Side-chain replacements in a minibinder against an archaeal hemerythrin-like protein

A tyrosine, with its broad aromatic ring and polar hydroxyl, caps off a helical stretch just ahead of a loop in the target, a hemerythrin-like domain-containing protein from Archaea. The binder is a helical chain of 65 residues. All structures and binding outcomes described here are computed, and none comes from an experiment.

Target sequence: MVDPIEIIKKEHQIIQKYISELDEMTYSVSVNVRDLSFMFKEVFRFLEQHEKKEELLFEALSDGGYEIAIEQVKFEHGDIKEKRDIVLKAINKGDEGEIKGVLHIECAELVDRIKAHILAEEGAMDKIRWDKVDKDTVEKIELLQIVPSRKLL

Starting binder: QEKEEKLKELRRKVIRKIRKKALSKVKREIKKGGNPKDVREEARKYLKEAIDKAHEEFAKLKKKQ

Structure prediction before any mutation:
């Protein structure tokens, strides 16, 4: 069976790369609103796929007695979505001046929050060795059919 | 190419410092009882102006290369 913890960890690497690219766009002399909107939406489409299966995996591990703070993980996913919506709202308005301001405050805060969130999840996952997970928990997780999220660009 | 990459890195450092200074002020003003919407809006206006000015200075440096 493919190691689902390894799948999540690899996706964290992809997310780190995506949010670094998004952050780099904020340093540009001018903002291409169309490119920003596309990149922002595609990054968060990938993140949503990731979060859905991550919550399923973490809930099954937590139910199996493994040390995963599943309720805190869900809370943080909701907080990230709330912050995303603030930035996306500004992007959709299309006012370049307002967008630049939001990129330097709210978007920077969002990037930092996602990085910190990933580090906390990596810390929890590092305590779990997939080859040591009990058979009942493995069987439940296999039914979830966890596969890699569809990559963007 | 190496000089151009060093200039981009300097730009990132300057902009990041400007962002951090503004964000610290936002946190202080909200903690003092400032209206979060007003404080953030003033910070966004300041940042737009300061960063636009920084870009102008870096454009001058790039042309000297």
């Amino acid at each position: 069976m493919v190691d689902p913890i390894e799948i999540i960890k690899k996706e964290h690497q992809i997310i780190q790369k995506y949010i670094s690219e998004l952050d780099e766009m904020t340093y540009s002399v001018s903002v291409n609103v169309r490119d920003l909107s596309f990149m922002f939406k595609e990054v968060f489409r990938f993140l949503e796929q990731h979060e859905k299966k991550e919550e399923l995996l973490f809930e099954a591990l937590s139910d199996g007695g493994y040390e995963i703070a599943i309720e805190q993980v869900k809370f943080e996913h909701g907080d990230i979505k709330e912050k995303r919506d603030i930035v996306l709202k500004a992007i959709n308005k299309g006012d370049e001046g307002e967008i630049k301001g939001v990129l330097h405050i709210e978007c920077a805060e969002l990037v930092d929050r996602i990085k910190a969130h990933i580090l906390a999840e990596e810390g929890a996952m590092d305590k779990i060795r997939w080859d040591k997970v009990d058979k009942d928990t493995v069987e439940k997780i296999e039914l979830l059919q966890i596969v890699p999220s569809r990559k963007l660009l | 190419q190496e000089k151009e990459e060093k200039l981009k890195e300097l730009r990132r450092k300057v902009i990041r410092k400007i962002r951090k200074k503004a964000l610290s002020k936002v946190k202080r003003e909200i903690k003092k009882g400032g209206n979060p919407k007003d404080v953030r809006e003033e910070a966004r206006k300041y940042l737009k102006e300061a960063i636009d000015k920084a870009h102008e200075e870096f454009a001058k440096l790039k042309k000297k290369q």

Each design is compared with the baseline, the best sequence up to that point. The first baseline is the starting binder, which has no reliable modelled position on the target.

Design 1 combines I15W and L23F in binder helix 1 with R44W in helix 2, and predicted affinity falls. The added aromatic bulk yields no dependable binding mode, so contacts cannot explain the result.

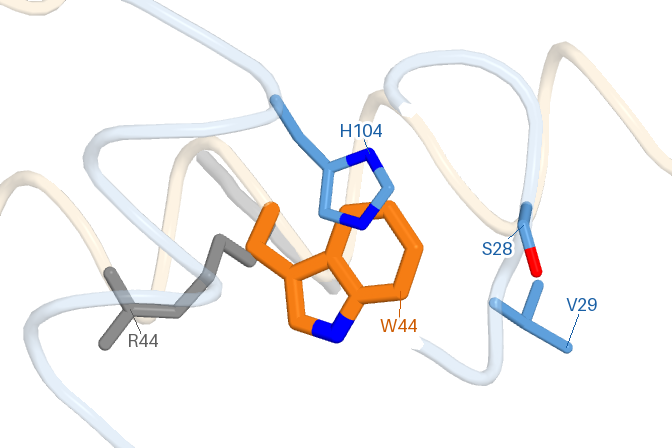
R44W near target Ser28, Val29 and His104, with the old binder overlaid on the new pose, the old side chain gray, the new one orange and target residues blue. In every panel, a dashed line is a polar contact in that particular model; the description keeps to bonds found in a majority of the models.

Design 2, R12D, scores below the baseline. The charge at this helix 1 position is reversed, but the binder's placement remains uncertain.

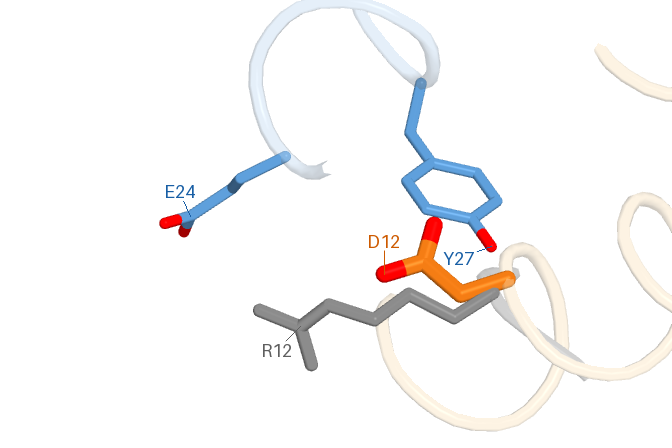
R12D with target Glu24 and Tyr27.

With R19Y in design 3, predicted affinity is lower. An aromatic ring takes the place of a flexible cation in helix 1, again without trustworthy contacts to interpret.

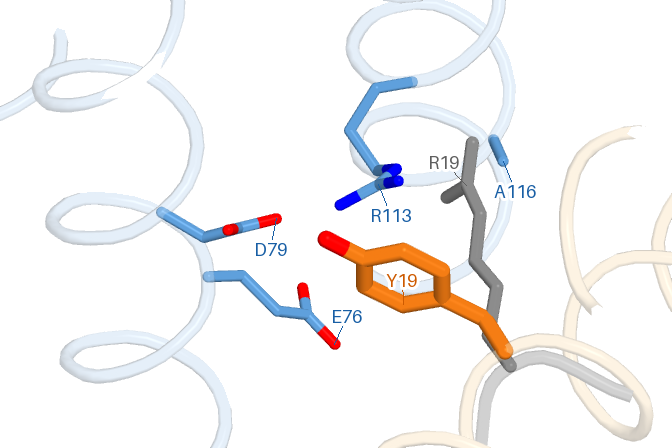
R19Y near target Glu76, Asp79, Arg113 and Ala116, with the old binder overlaid on the new pose.

Design 4 pairs L10E with R11A and is predicted to be deleterious. Helix 1 becomes less positive, and the binding mode is still unresolved.

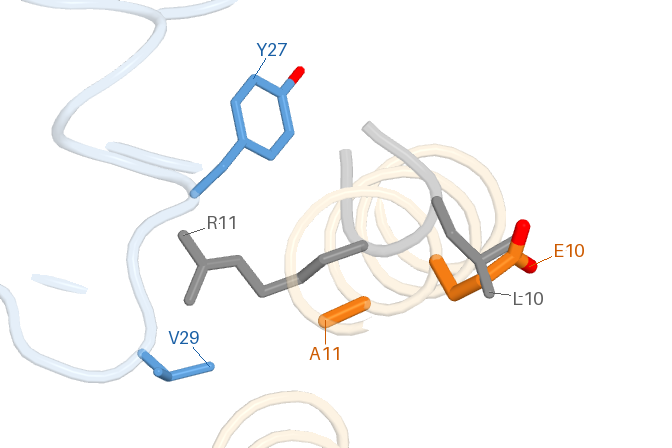
L10E and R11A with target Tyr27 and Val29.

In design 5, R44L, L47Y and D52T together are predicted to diminish binding. Removing charges from helix 2 and adding a ring does not settle the binder, and the starting sequence remains the baseline.

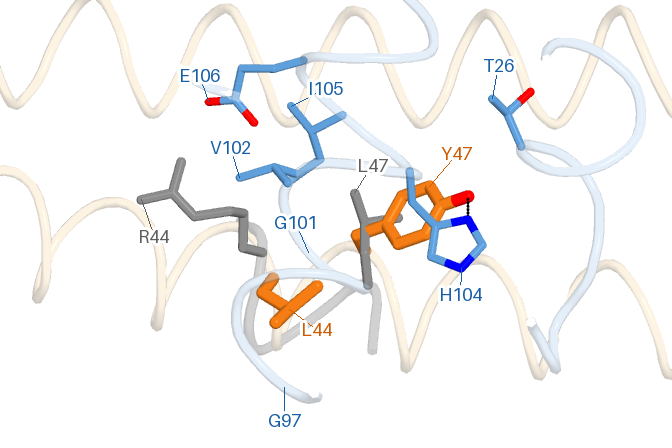
R44L and L47Y with target residues including Gly101, His104 and Ile105.

Design 6 carries K48V, and predicted affinity rises sharply. The binder now docks in a defined position, with Val48 of helix 2 against target Lys100. A lysine there would plausibly repel Lys100, whereas valine can rest on its hydrocarbon stem. This design becomes the baseline.

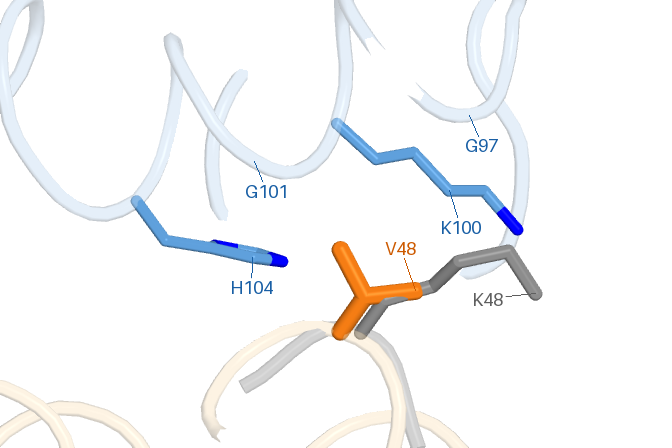
K48V with target Gly97, Lys100, Gly101 and His104.

Design 7, I51L, scores far below the baseline. Both isomers lie against target His104 from helix 2, so the contacts alone do not account for the drop. A side chain that branches close to the backbone, as isoleucine does, may fit better.

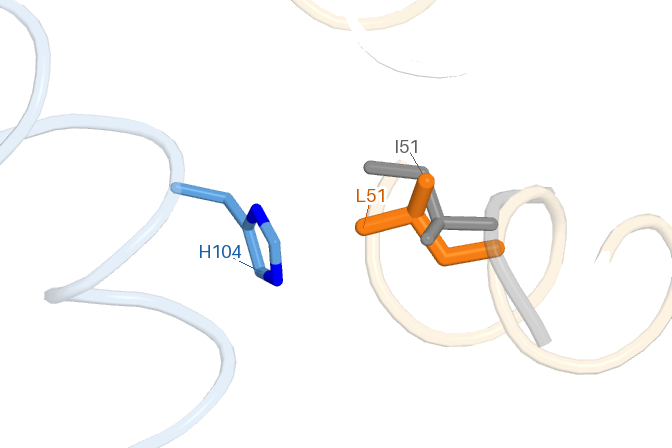
I51L with target His104.

For design 8, with R19V, R44K and D52G, predicted affinity is much lower, and the defined docking is lost. In the baseline, binder Arg19 hydrogen-bonds to target Thr26, Tyr27 and His104. Binder Arg44 lies across target Gly101, Val102 and Ile105 and forms a salt bridge with Glu106, while binder Asp52 pairs with target Lys100. All these anchors change at once, so their shares of the loss are unknown.

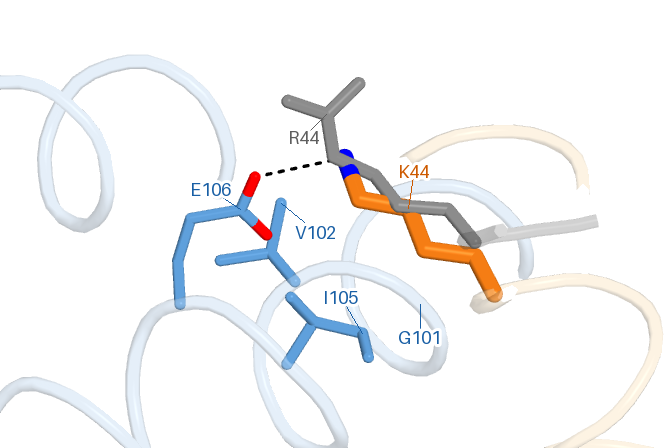
R44K with target Gly101, Val102, Ile105 and Glu106.

Design 9 brings together R11K, L23V and R44L, and predicted affinity falls steeply. Binder Leu44 still meets target Gly101 and Ile105 but gives up Val102 and the Glu106 salt bridge. Position 11 loses its faint contact with target Tyr27 and Val29, while position 23 stays against Glu109. Binder Arg19 also loses its hydrogen bonds to Tyr27 and His104. The missing Arg44 is a likely contributor, although it is not isolated here.

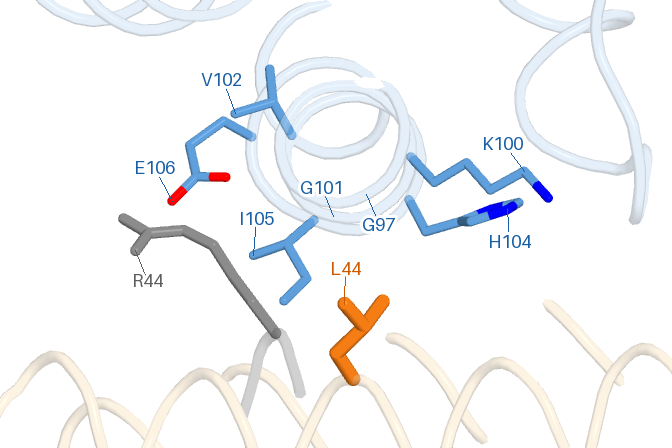
R44L with target residues including Gly101, Val102, Ile105 and Glu106.

R44I alone, in design 10, is predicted to be strongly deleterious. Of the arginine's target partners, isoleucine retains only Gly101. Salt bridges from binder Arg40 to target Glu109 and from binder Asp52 to target Lys100 also disappear. Arginine probably suits the position because its long stem covers a nonpolar patch while its charged tip reaches Glu106.

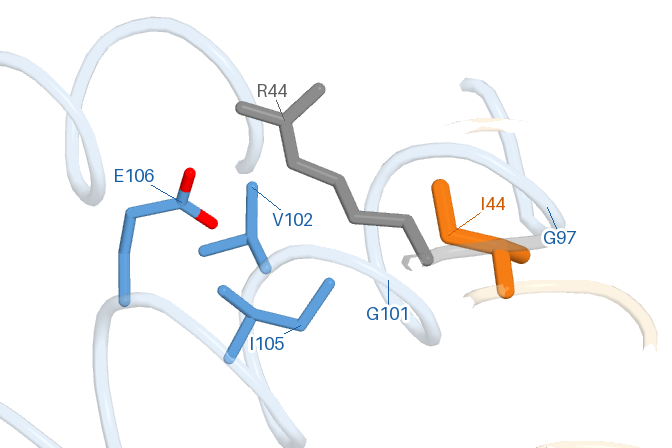
R44I with target Gly101, Val102, Ile105 and Glu106.

Design 11, R40H, is predicted to diminish binding greatly. From helix 2, the arginine forms salt bridges with target Glu106 and Glu109. Histidine touches Ile105 and Glu106 and hydrogen-bonds to Glu109, but it is shorter and mostly uncharged, which likely makes it a poor partner for this acidic surface.

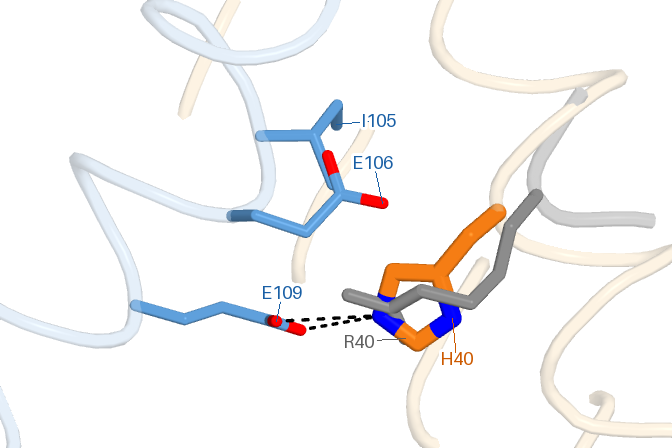
R40H with target Ile105, Glu106 and Glu109.

With R12H in design 12, predicted affinity is higher. Histidine gives up the arginine's salt bridge to target Glu24 but stays against Tyr27. Around that tyrosine, binder Arg11 gains a backbone hydrogen bond, Arg16 switches from hydrogen bonding to packing, and Arg19 loses a hydrogen bond. A compact ring may let helix 1 sit more favorably on Tyr27, and the replacement is carried forward.

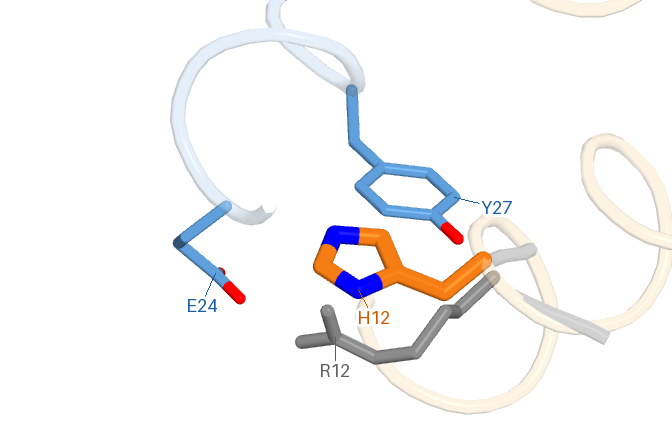
R12H with target Glu24 and Tyr27.

Design 13 adds A22G, K37E and A43V, and scores above the baseline. In helix 2, Ala43 only grazes target Ile105, whereas the larger valine makes a full hydrophobic contact. Positions 22 and 37 have no persistent target partner before or after. Val43 offers the most visible explanation, but the gain belongs to the set, and all three are kept.

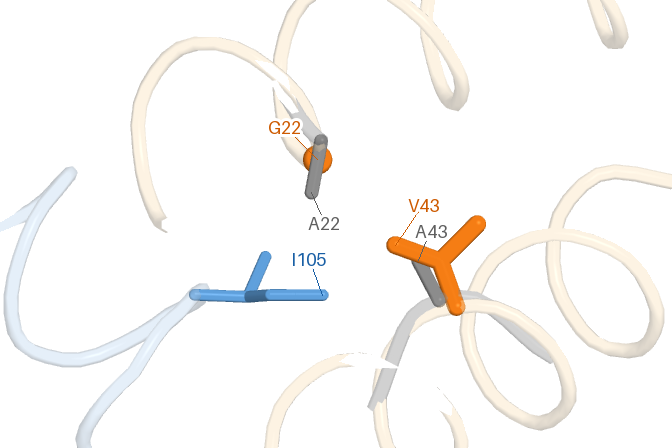
A43V and A22G with target Ile105.

Design 14 carries R44Y, and predicted affinity falls markedly. Tyrosine covers the same target residues as arginine and also reaches Glu98, but it offers Glu106 a hydrogen bond in place of a salt bridge. Binder Val43 loses target Ile105, and binder Arg40 loses its salt bridge to Glu109. Broader coverage apparently cannot make up for the missing charge and the disturbed neighbors.

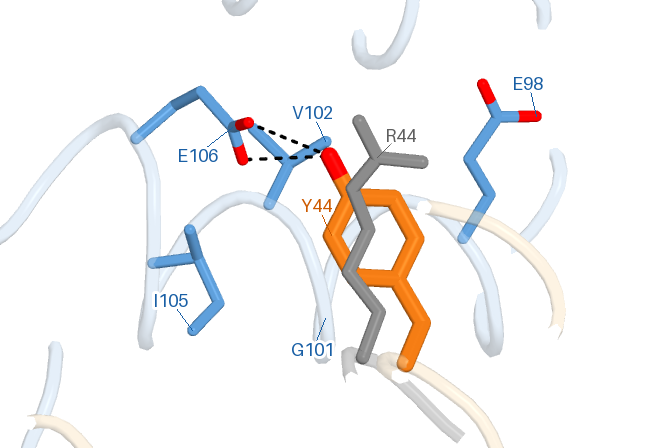
R44Y with target Glu98, Gly101, Val102, Ile105 and Glu106.

In design 15, R19S with I51V scores far below the baseline, and the binder can no longer be placed reliably. Serine is probably too short to span target Thr26, Tyr27 and His104 as Arg19 does. Valine also trims the side chain facing His104, so this design alone cannot separate the two effects.

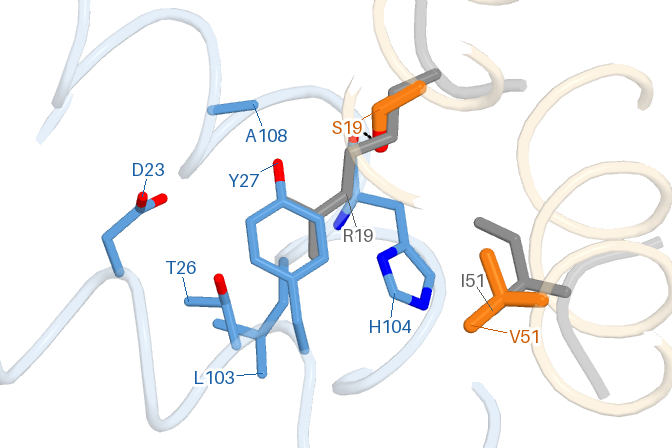
R19S and I51V with target residues including Asp23, Thr26, Tyr27 and His104.

Design 16 combines L23Q and L47A and is predicted to boost binding. Binder Gln23 keeps the leucine's contact with target Glu109, adds packing against Ile105 and hydrogen-bonds to the backbone of that residue. Binder Ala47 retains Ile105 but releases His104. New salt bridges join binder Arg19 to target Asp23 and binder Lys20 to target Asp112, although binder Arg40 loses its bridge to Glu109. The polar amide and the smaller side chain may together let the helices seat better. Both replacements enter the baseline.

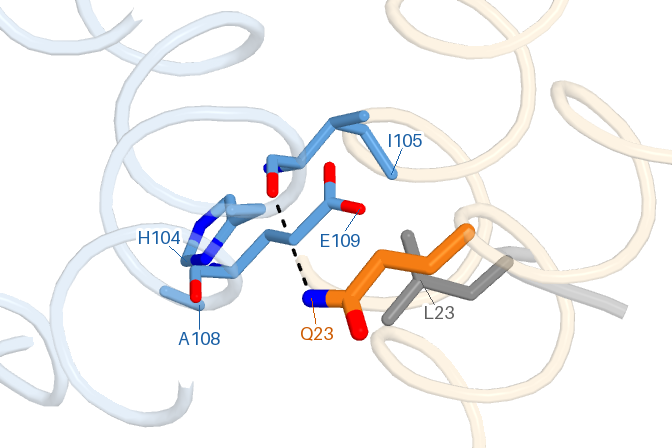
L23Q with target His104, Ile105, Ala108 and Glu109.

For design 17, with S24A, K27R and I51V, predicted affinity is essentially unchanged. Binder Arg27 turns a marginal contact with target Glu109 into a salt bridge, binder Arg16 loses its packing on Tyr27, and position 24 has no lasting partner. Val51, which branches like isoleucine, still meets His104. Its apparent tolerance points to R19S as the likelier cause of the loss in design 15. The baseline stands.

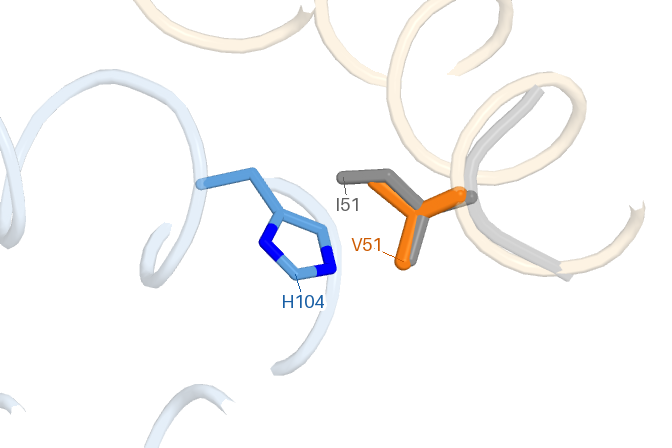
I51V with target His104.

Design 18, V26T with E41A, is predicted to be neutral. Binder position 26 in helix 1 only brushes target Ile105 with either side chain, and position 41 in helix 2 makes no regular contact. Elsewhere, gains such as a salt bridge from binder Glu37 to target Lys89 come with losses such as the packing of binder Arg44 on Ile105. Neither replacement is kept.

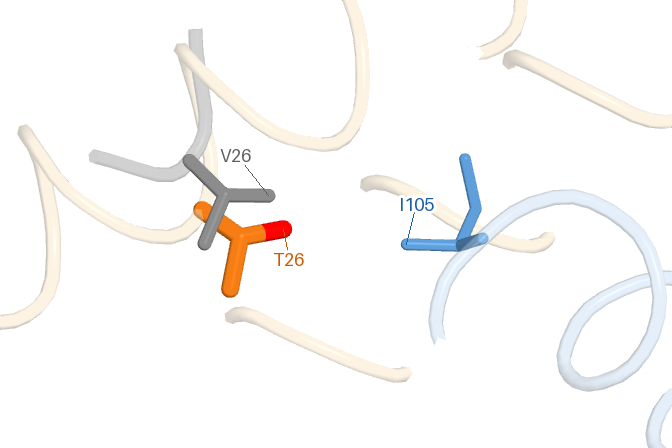
V26T with target Ile105.

The best design overall is design 16, which carries R12H, A22G, L23Q, K37E, A43V, L47A and K48V. Its predicted affinity is far higher than that of the starting binder, and its interface is modelled with confidence.

Final binder: QEKEEKLKELRHKVIRKIRKKGQSKVKREIKKGGNPEDVREEVRKYAVEAIDKAHEEFAKLKKKQ

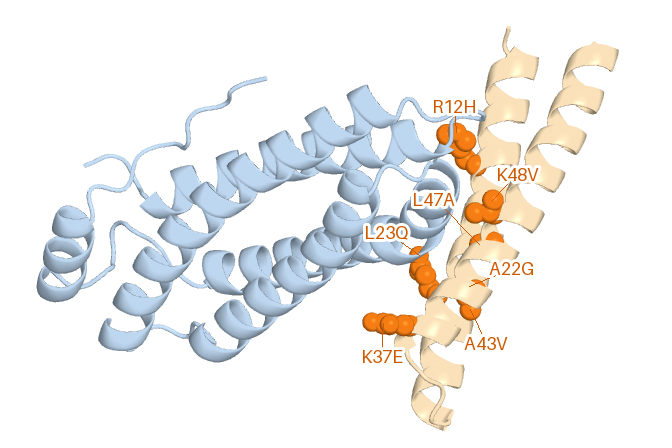
The whole final complex, with the target pale blue, the binder pale orange and side chains that differ from the start shown as orange spheres.

The predictions favor a binder that surrounds target Tyr27 with one helix and covers the stretch from Lys100 to Glu109 mainly with the other. On binder helix 1, His12, Ile15 and Arg16 pack against Tyr27, and Arg19 supplies a long, charged hydrogen-bond donor for target Asp23, Thr26, Tyr27 and His104. Binder Lys8 and Lys20 complement target Glu24 and Asp112. Target Ile105 is well served by small nonpolar side chains at binder positions 43 and 47 alongside glutamine at 23, although these were tested only in combinations.

On helix 2, the models favor arginine at positions 40 and 44 facing target Glu106, isoleucine or possibly valine at 51 against His104, and valine at 48 with aspartate at 52 beside Lys100. They disfavor lysine at 48, leucine at 51, histidine at 40, uncharged side chains at 44 and, less directly, short ones at 19. Additional contacts do not in themselves raise predicted affinity, which appears to depend more on matching charge and shape at these positions.